# Mutations at the interface of a nanobody with a CENP-V/GFA domain protein

The target was a CENP-V/GFA domain-containing protein from Sphingomonadales, possibly a single domain of a longer chain.

Target sequence: MTEAVRHASCRCGQVRMTCTGEPIRVSVCHCRECKARSGSAFAAQVRFPAGQVRINGEEKAKMWQYTGASGNTADFFFCGTCGSGVWYRARPYHDAYAIPLGNFEPGHGFVPDYSVYEERMEPWVSIAGDGIEHYD

Starting nanobody: EVQLVESGGGLVQPGGSLRLSCAASGFTFSRYEMSWVRQAPGKGLEWVSYISNKRGVTNYADSVKGRFTISRDNSKNTLYLQMNSLRAEDTASYYCARADPREPGFDVWGQGTLVTVSS

Computed backbone of the complex, before any changes:
Amino acid sequence: MTEAVRHASCRCGQVRMTCTGEPIRVSVCHCRECKARSGSAFAAQVRFPAGQVRINGEEKAKMWQYTGASGNTADFFFCGTCGSGVWYRARPYHDAYAIPLGNFEPGHGFVPDYSVYEERMEPWVSIAGDGIEHYD
Amino acid sequence: EVQLVESGGGLVQPGGSLRLSCAASGFTFSRYEMSWVRQAPGKGLEWVSYISNKRGVTNYADSVKGRFTISRDNSKNTLYLQMNSLRAEDTASYYCARADPREPGFDVWGQGTLVTVSS
Repeated sequence: MTEAVRHASCRCGQVRMTCTGEPIRVSVCHCRECKARSGSAFAAQVRFPAGQVRINGEEKAKMWQYTGASGNTADFFFCGTCGSGVWYRARPYHDAYAIPLGNFEPGHGFVPDYSVYEERMEPWVSIAGDGIEHYD
Repeated sequence: EVQLVESGGGLVQPGGSLRLSCAASGFTFSRYEMSWVRQAPGKGLEWVSYISNKRGVTNYADSVKGRFTISRDNSKNTLYLQMNSLRAEDTASYYCARADPREPGFDVWGQGTLVTVSS
């Protein structure tokens, strides 16, 4: 049997993630925190079970912990050299990695399952594709 | 009204098996990822397992891998947890939880079902 293998990295290539098999989900988020975190009009991320992710260069990453209004915490990792966000882990998904979609090499084939907080979507943005569920 | 109702808990001897069920109502069950979370007496919450809604992906805490199996039947709006080879440390209240698609965490919880593993 053959499983898909996808590769992601920070801009400088020092922190690398190899993901096998299928992700838990692919999502787009328009909330204020995700825009601020990504520095973009929206964030897109791919969530994999931890056992499907191998990390090289982990010692080059730095971590910042955020606690949201609900009391949930998330650990955001970024490359200490180039500043690229590389993954984050949030409770209750302790055994999963959320990896910015834009860090994946071209040809990955990911399409969002969800687009959330669309009431906050920039007015010039539209998220299109069959099977995408949209939430305000 | 959105509800999750667990059942199937009880007293069982070490090495035994139980099957927990969680009946969902008031929402489109098939659109949500679901989890089991447990709380041992006097302890904090421990995530046990989740199951995706679209991609057929399951995952388990290390403490239960190989012994527990999460499954769902979308036609019956029901989530299941098959627990085999039970140990005393599995004693806990087991909660069914609906994942929030908009943010990390769970937005709907059941009231829990107690599992006691004791000689």

The site consisted of strands and loops on which target Ile24, Tyr114 and Tyr135 lay among charged residues. In the starting complex, binder Glu33 paired with target Arg25, while binder Arg31, Lys54 and Arg55 faced an acidic group comprising target Glu22, Asp113 and Glu133. Binding was never measured; all structures and outcomes were computed. Each mutant was compared with its parent, the best design up to that point.

## Glu33→Trp

Glu33→Trp, in CDR1, came out behind in the prediction. The glutamate had formed a salt bridge with target Arg25, and the mutant could not be placed reliably. A bulky, neutral indole was probably a poor substitute beside that positive charge.

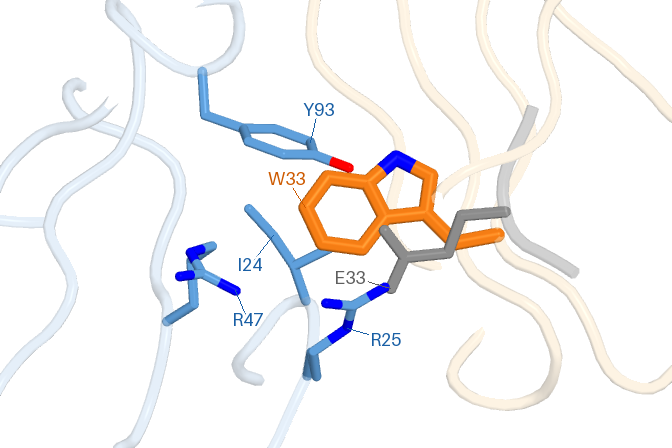
Glu33→Trp near target Arg25 and Arg47, with the old side chain gray, the new one orange and target residues blue. These views use one predicted model apiece and draw its polar contacts as dashes; a bond that most other predictions lack is treated as absent in the text.

## Arg31→Phe + Pro101→Leu

Combining Arg31→Phe in CDR1 with Pro101→Leu in CDR3 also left the mutant behind. Arg31 had paired with target Glu133, and Pro101 had rested against target Tyr114 and Tyr135. No dependable binding mode emerged, and neither mutation could be blamed alone.

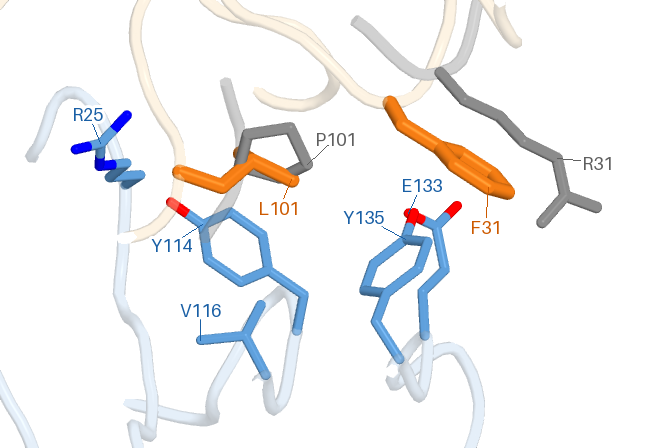
Arg31→Phe + Pro101→Leu with target Tyr114, Glu133 and Tyr135.

## Arg55→Val + Phe106→Val

The prediction put Arg55→Val + Phe106→Val far behind. Arg55 in CDR2 had bridged target Glu22 and Asp113, which valine cannot do. Phe106 in CDR3 had no persistent target contact but may have supported its loop. The mutant's placement was too uncertain to examine either explanation.

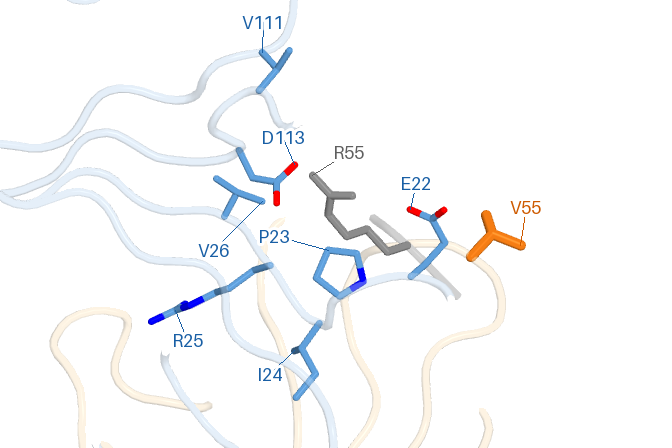
Arg55→Val, overlaid on the parent's pose, near target Glu22, Pro23 and Asp113.

## Pro104→Glu

Pro104→Glu came out ahead and became the parent. This CDR3 residue kept its packing against target Ala90, reached target Tyr93 and formed a salt bridge with target Arg47. The new charge pair probably explained the gain, although binder Arg55 lost its bridge to target Glu22.

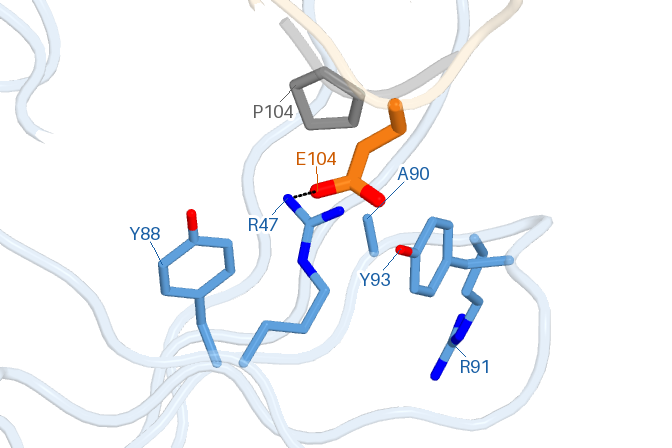
Pro104→Glu beside target Arg47, Ala90 and Tyr93.

## Ala99→Asp + Phe106→Trp

Ala99→Asp + Phe106→Trp moved the design ahead again, and both mutations were retained. Neither CDR3 position had engaged the target appreciably. Asp99 now hydrogen-bonded to target His94, and Trp106 lay against target Tyr93. Either the polar bond or the larger ring could have improved the fit to this short helix.

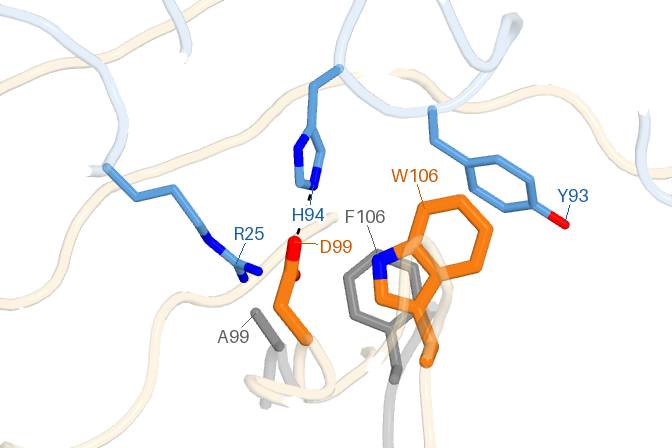
Ala99→Asp + Phe106→Trp with target Arg25, Tyr93 and His94.

## Arg31→Tyr + Pro101→Leu

Arg31→Tyr + Pro101→Leu fell far behind in the prediction. The nanobody shifted: position 31 exchanged its salt bridge with target Glu133 for packing against target Tyr135, and position 101 moved from target Tyr114 and Tyr135 to Val116 and Tyr117. Binder Glu33 also lost hold of target Tyr114. The new packing apparently did not offset these losses.

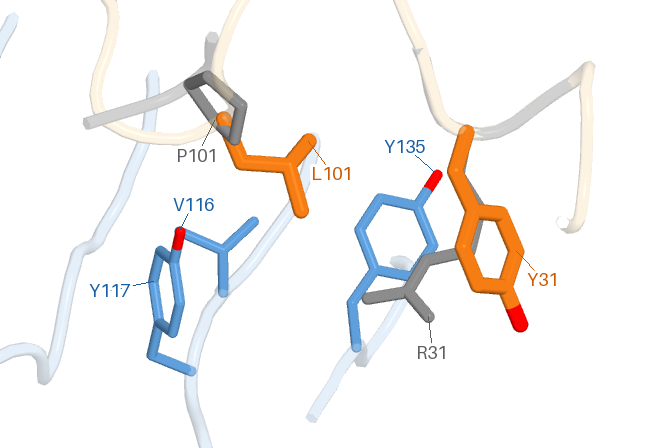
Arg31→Tyr + Pro101→Leu near target Val116, Tyr117 and Tyr135, with the parent overlaid on the new pose.

## Arg31→Lys + Tyr50→Asp + Ser52→Trp

The mutant carrying Arg31→Lys + Tyr50→Asp + Ser52→Trp finished behind. Lys31 preserved the bridge to target Glu133, and Trp52 spread over target Ile24, Arg25, Asp113 and Tyr114, where serine had only grazed Ile24. However, Asp50 gave up the tyrosine's hydrogen bond to target Ile24 and its packing on target Ile24 and His94. Binder Glu33 also lost packing, perhaps crowded by the tryptophan.

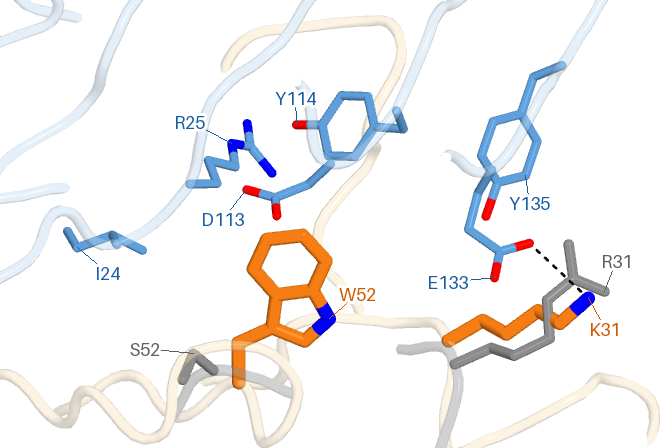
Arg31→Lys + Ser52→Trp with target Ile24, Arg25, Asp113, Tyr114 and Glu133.

## Val57→Leu + Arg102→Phe + Glu103→Arg

Val57→Leu + Arg102→Phe + Glu103→Arg came out far behind. Val57 had contacted target Glu22 and Ile24, Arg102 had lain along target Val116, Tyr117 and Tyr135, and Glu103 had skimmed target Arg25. Charge reversal near that arginine might have been repulsive, but no reliable complex was obtained to show it.

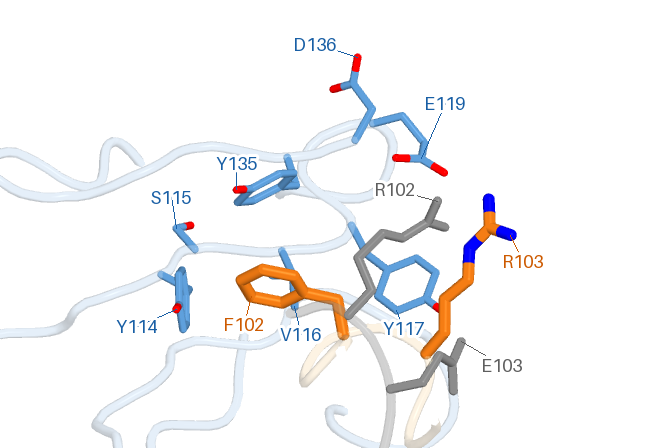
Arg102→Phe + Glu103→Arg, overlaid on the parent's pose, near target Val116, Tyr117 and Tyr135.

## Ser52→Arg + Trp106→Arg

With Ser52→Arg + Trp106→Arg, the design dropped far behind. Arg52 gained a salt bridge to target Asp113, whereas Arg106 replaced ring packing on target Tyr93 with a hydrogen bond to the backbone of target Pro92. Losing the ring may have outweighed the new polar contacts, though binder Arg55 lost contacts too.

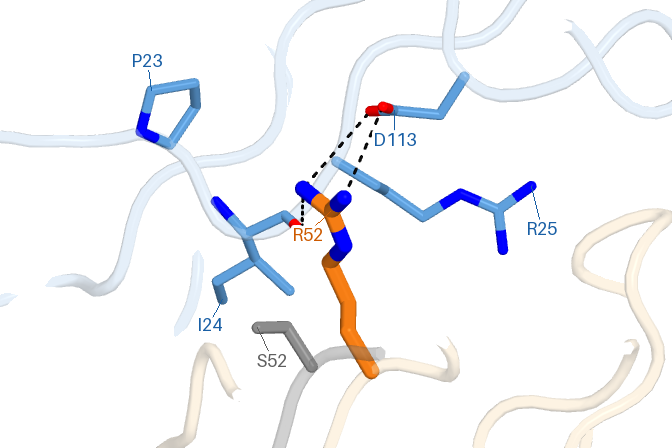
Ser52→Arg beside target Ile24 and Asp113.

## Tyr32→Leu

Tyr32→Leu, in CDR1, ended behind the parent. Leucine packed against target Tyr114, whereas tyrosine had merely brushed target Tyr135, so local contacts did not explain the result. The cost may have been indirect, since binder Glu33 approached the like-charged target Asp113 and binder Lys54 and Arg55 lost hydrogen bonds.

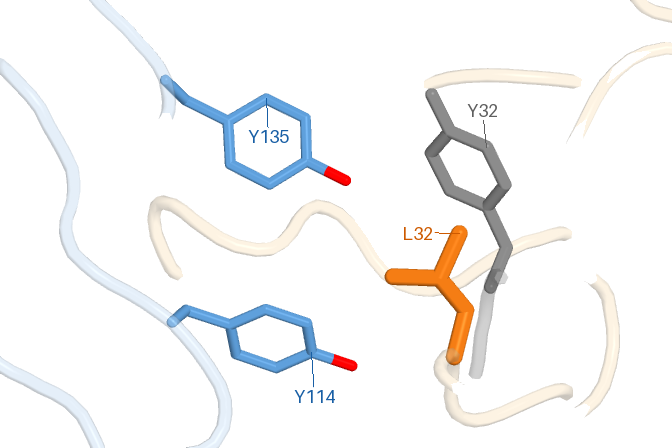
Tyr32→Leu with target Tyr114 and Tyr135.

## Arg31→Ser + Asp100→Ser + Glu103→Asp

Arg31→Ser + Asp100→Ser + Glu103→Asp came out ahead, and all three were carried forward. In a shifted pose, Ser31 hydrogen-bonded to target Glu133 in place of the salt bridge, so a positive charge there was dispensable in this combination. Positions 100 and 103 had been marginal. Ser100 made no lasting contact, but Asp103 paired with target Arg47, as did binder Glu33 on leaving target Arg25. This rearranged charge pairing may have supplied the benefit.

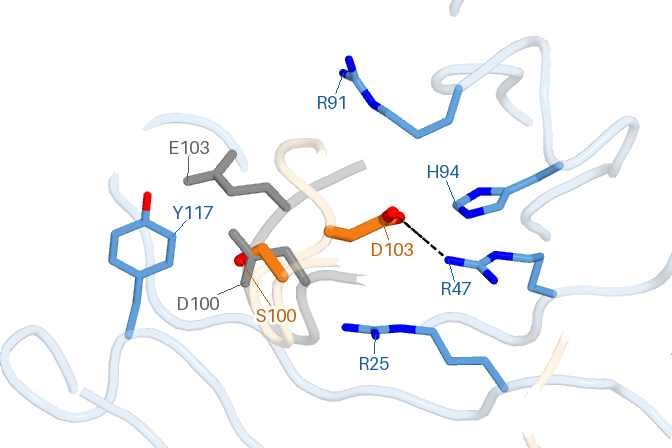
Asp100→Ser + Glu103→Asp near target Arg25, Arg47 and Arg91.

## Pro101→Leu + Gly105→Gln

The prediction placed Pro101→Leu + Gly105→Gln ahead, making it the parent. Leu101 kept the proline's contact with target Tyr135 and added target Tyr114. Where glycine had hardly reached the target, Gln105 hydrogen-bonded to target Asn72 and packed against target Arg91 and Tyr93. Binder Asp99 also gained a salt bridge with that arginine. Leu101 had appeared in two losing mutants, so its value probably depended on the pose or the accompanying mutations.

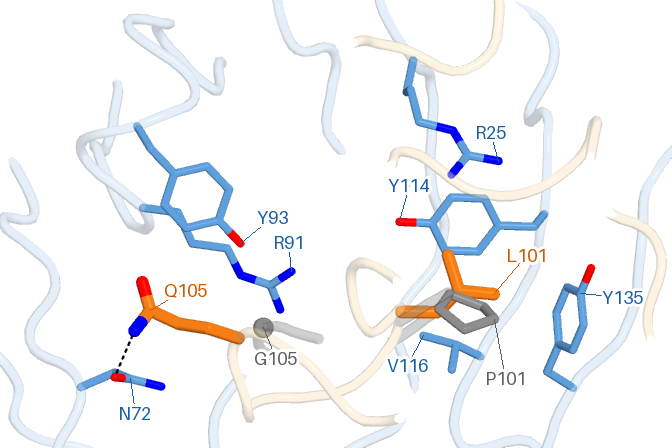
Pro101→Leu + Gly105→Gln with target Asn72, Arg91, Tyr93, Tyr114 and Tyr135.

## Tyr50→Leu + Lys54→Glu

Tyr50→Leu + Lys54→Glu, both in CDR2, fell behind. Position 50 left target Tyr93 and His94 for Ile24 as the nanobody moved, and binder Glu33 switched back from target Arg47 to Arg25. Lys54 had lightly touched target Asp113, while Glu54 found no stable partner. Loss of the ring or repulsion between acids could have contributed.

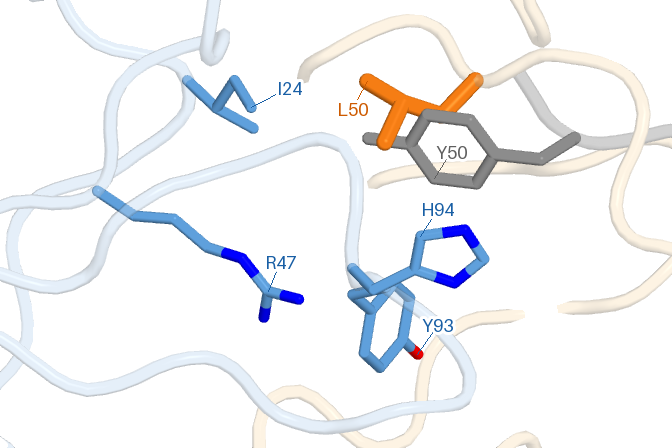
Tyr50→Leu among target Ile24, Arg47, Tyr93 and His94.

## Lys54→Arg + Leu101→Phe + Arg102→His

Lys54→Arg + Leu101→Phe + Arg102→His landed far behind. Arg54 gained a salt bridge to target Asp113, and Phe101 added packing on target Val116. His102, however, lacked the arginine's salt bridge to target Glu119 and its hydrogen bonds to target Tyr117 and Arg91. Loss of this network was a plausible cause, though it was not tested alone.

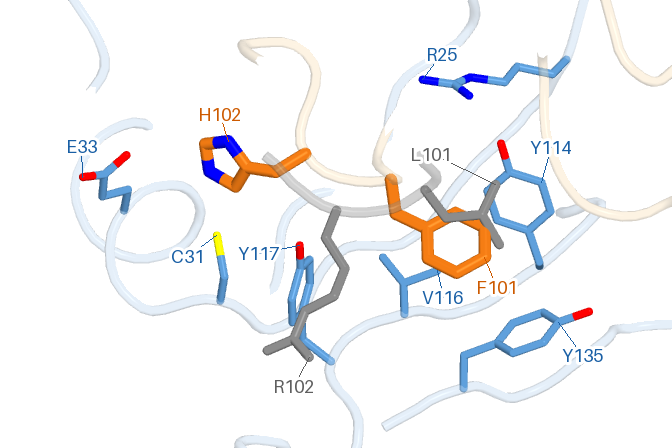
Leu101→Phe + Arg102→His near target Cys31, Tyr114, Val116, Tyr117 and Tyr135.

## Glu33→Arg + Tyr50→Trp + Glu104→Lys

Glu33→Arg + Tyr50→Trp + Glu104→Lys came out far behind, with no trustworthy placement. Glu33 had paired with target Arg47, Tyr50 had rested on target Tyr93 and His94, and the Glu104 backbone had bonded to target Arg91. Turning acids into bases probably opposed this arginine-rich surface; the tryptophan's effect could not be separated.

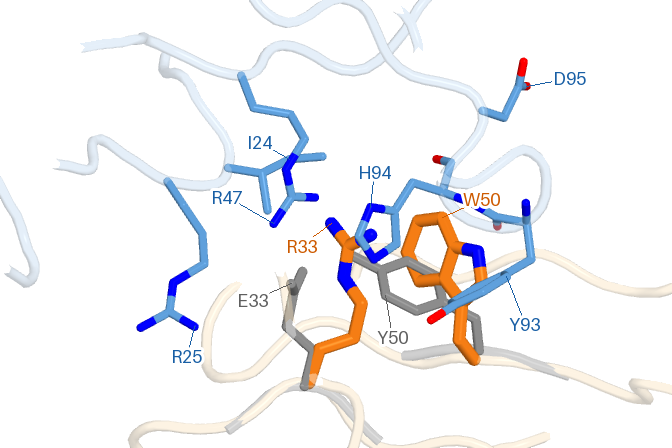
Glu33→Arg + Tyr50→Trp, overlaid on the parent's pose, near target Arg25, Arg47, Tyr93 and His94.

## The resulting design and the target's preferences

The best design carried Arg31→Ser + Ala99→Asp + Asp100→Ser + Pro101→Leu + Glu103→Asp + Pro104→Glu + Gly105→Gln + Phe106→Trp. It came out far ahead of the starting nanobody, with a confidently predicted interface.

Its sequence: EVQLVESGGGLVQPGGSLRLSCAASGFTFSSYEMSWVRQAPGKGLEWVSYISNKRGVTNYADSVKGRFTISRDNSKNTLYLQMNSLRAEDTASYYCARDSLRDEQWDVWGQGTLVTVSS

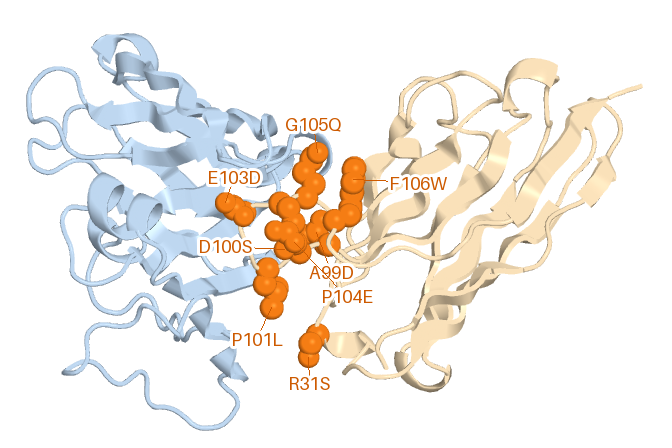
The whole complex, with the target pale blue, the binder pale orange and mutated side chains as orange spheres.

The predictions favored acidic binder residues toward target Arg25, Arg47 and Arg91. Binder Glu33 and Asp99 formed the salt bridges there in the best design, while Glu104, the only gain isolated by a single mutation, ended up bonding through its backbone. They also favored aromatic binder residues at 50 and 106, with glutamine at 105, around target Tyr93. On the neighbouring surface, binder Leu101 covered target Tyr114 and Tyr135, and binder Arg102 reached target Tyr117 and Glu119. Hydrogen bonds from binder Ser31 and Arg55 completed the edge.

The predictions disfavored mutants that removed the acid at binder position 33, put bases at 103, 104 or 106, placed aromatic rings at 31, enlarged Ser52, or replaced Tyr32, Tyr50, Arg55 or Arg102. Most of these changes were tested only in combination, so each is a caution rather than a rule. Added contacts were generally not favored when they came at the expense of the charge pairing or the aromatic packing around target Tyr93.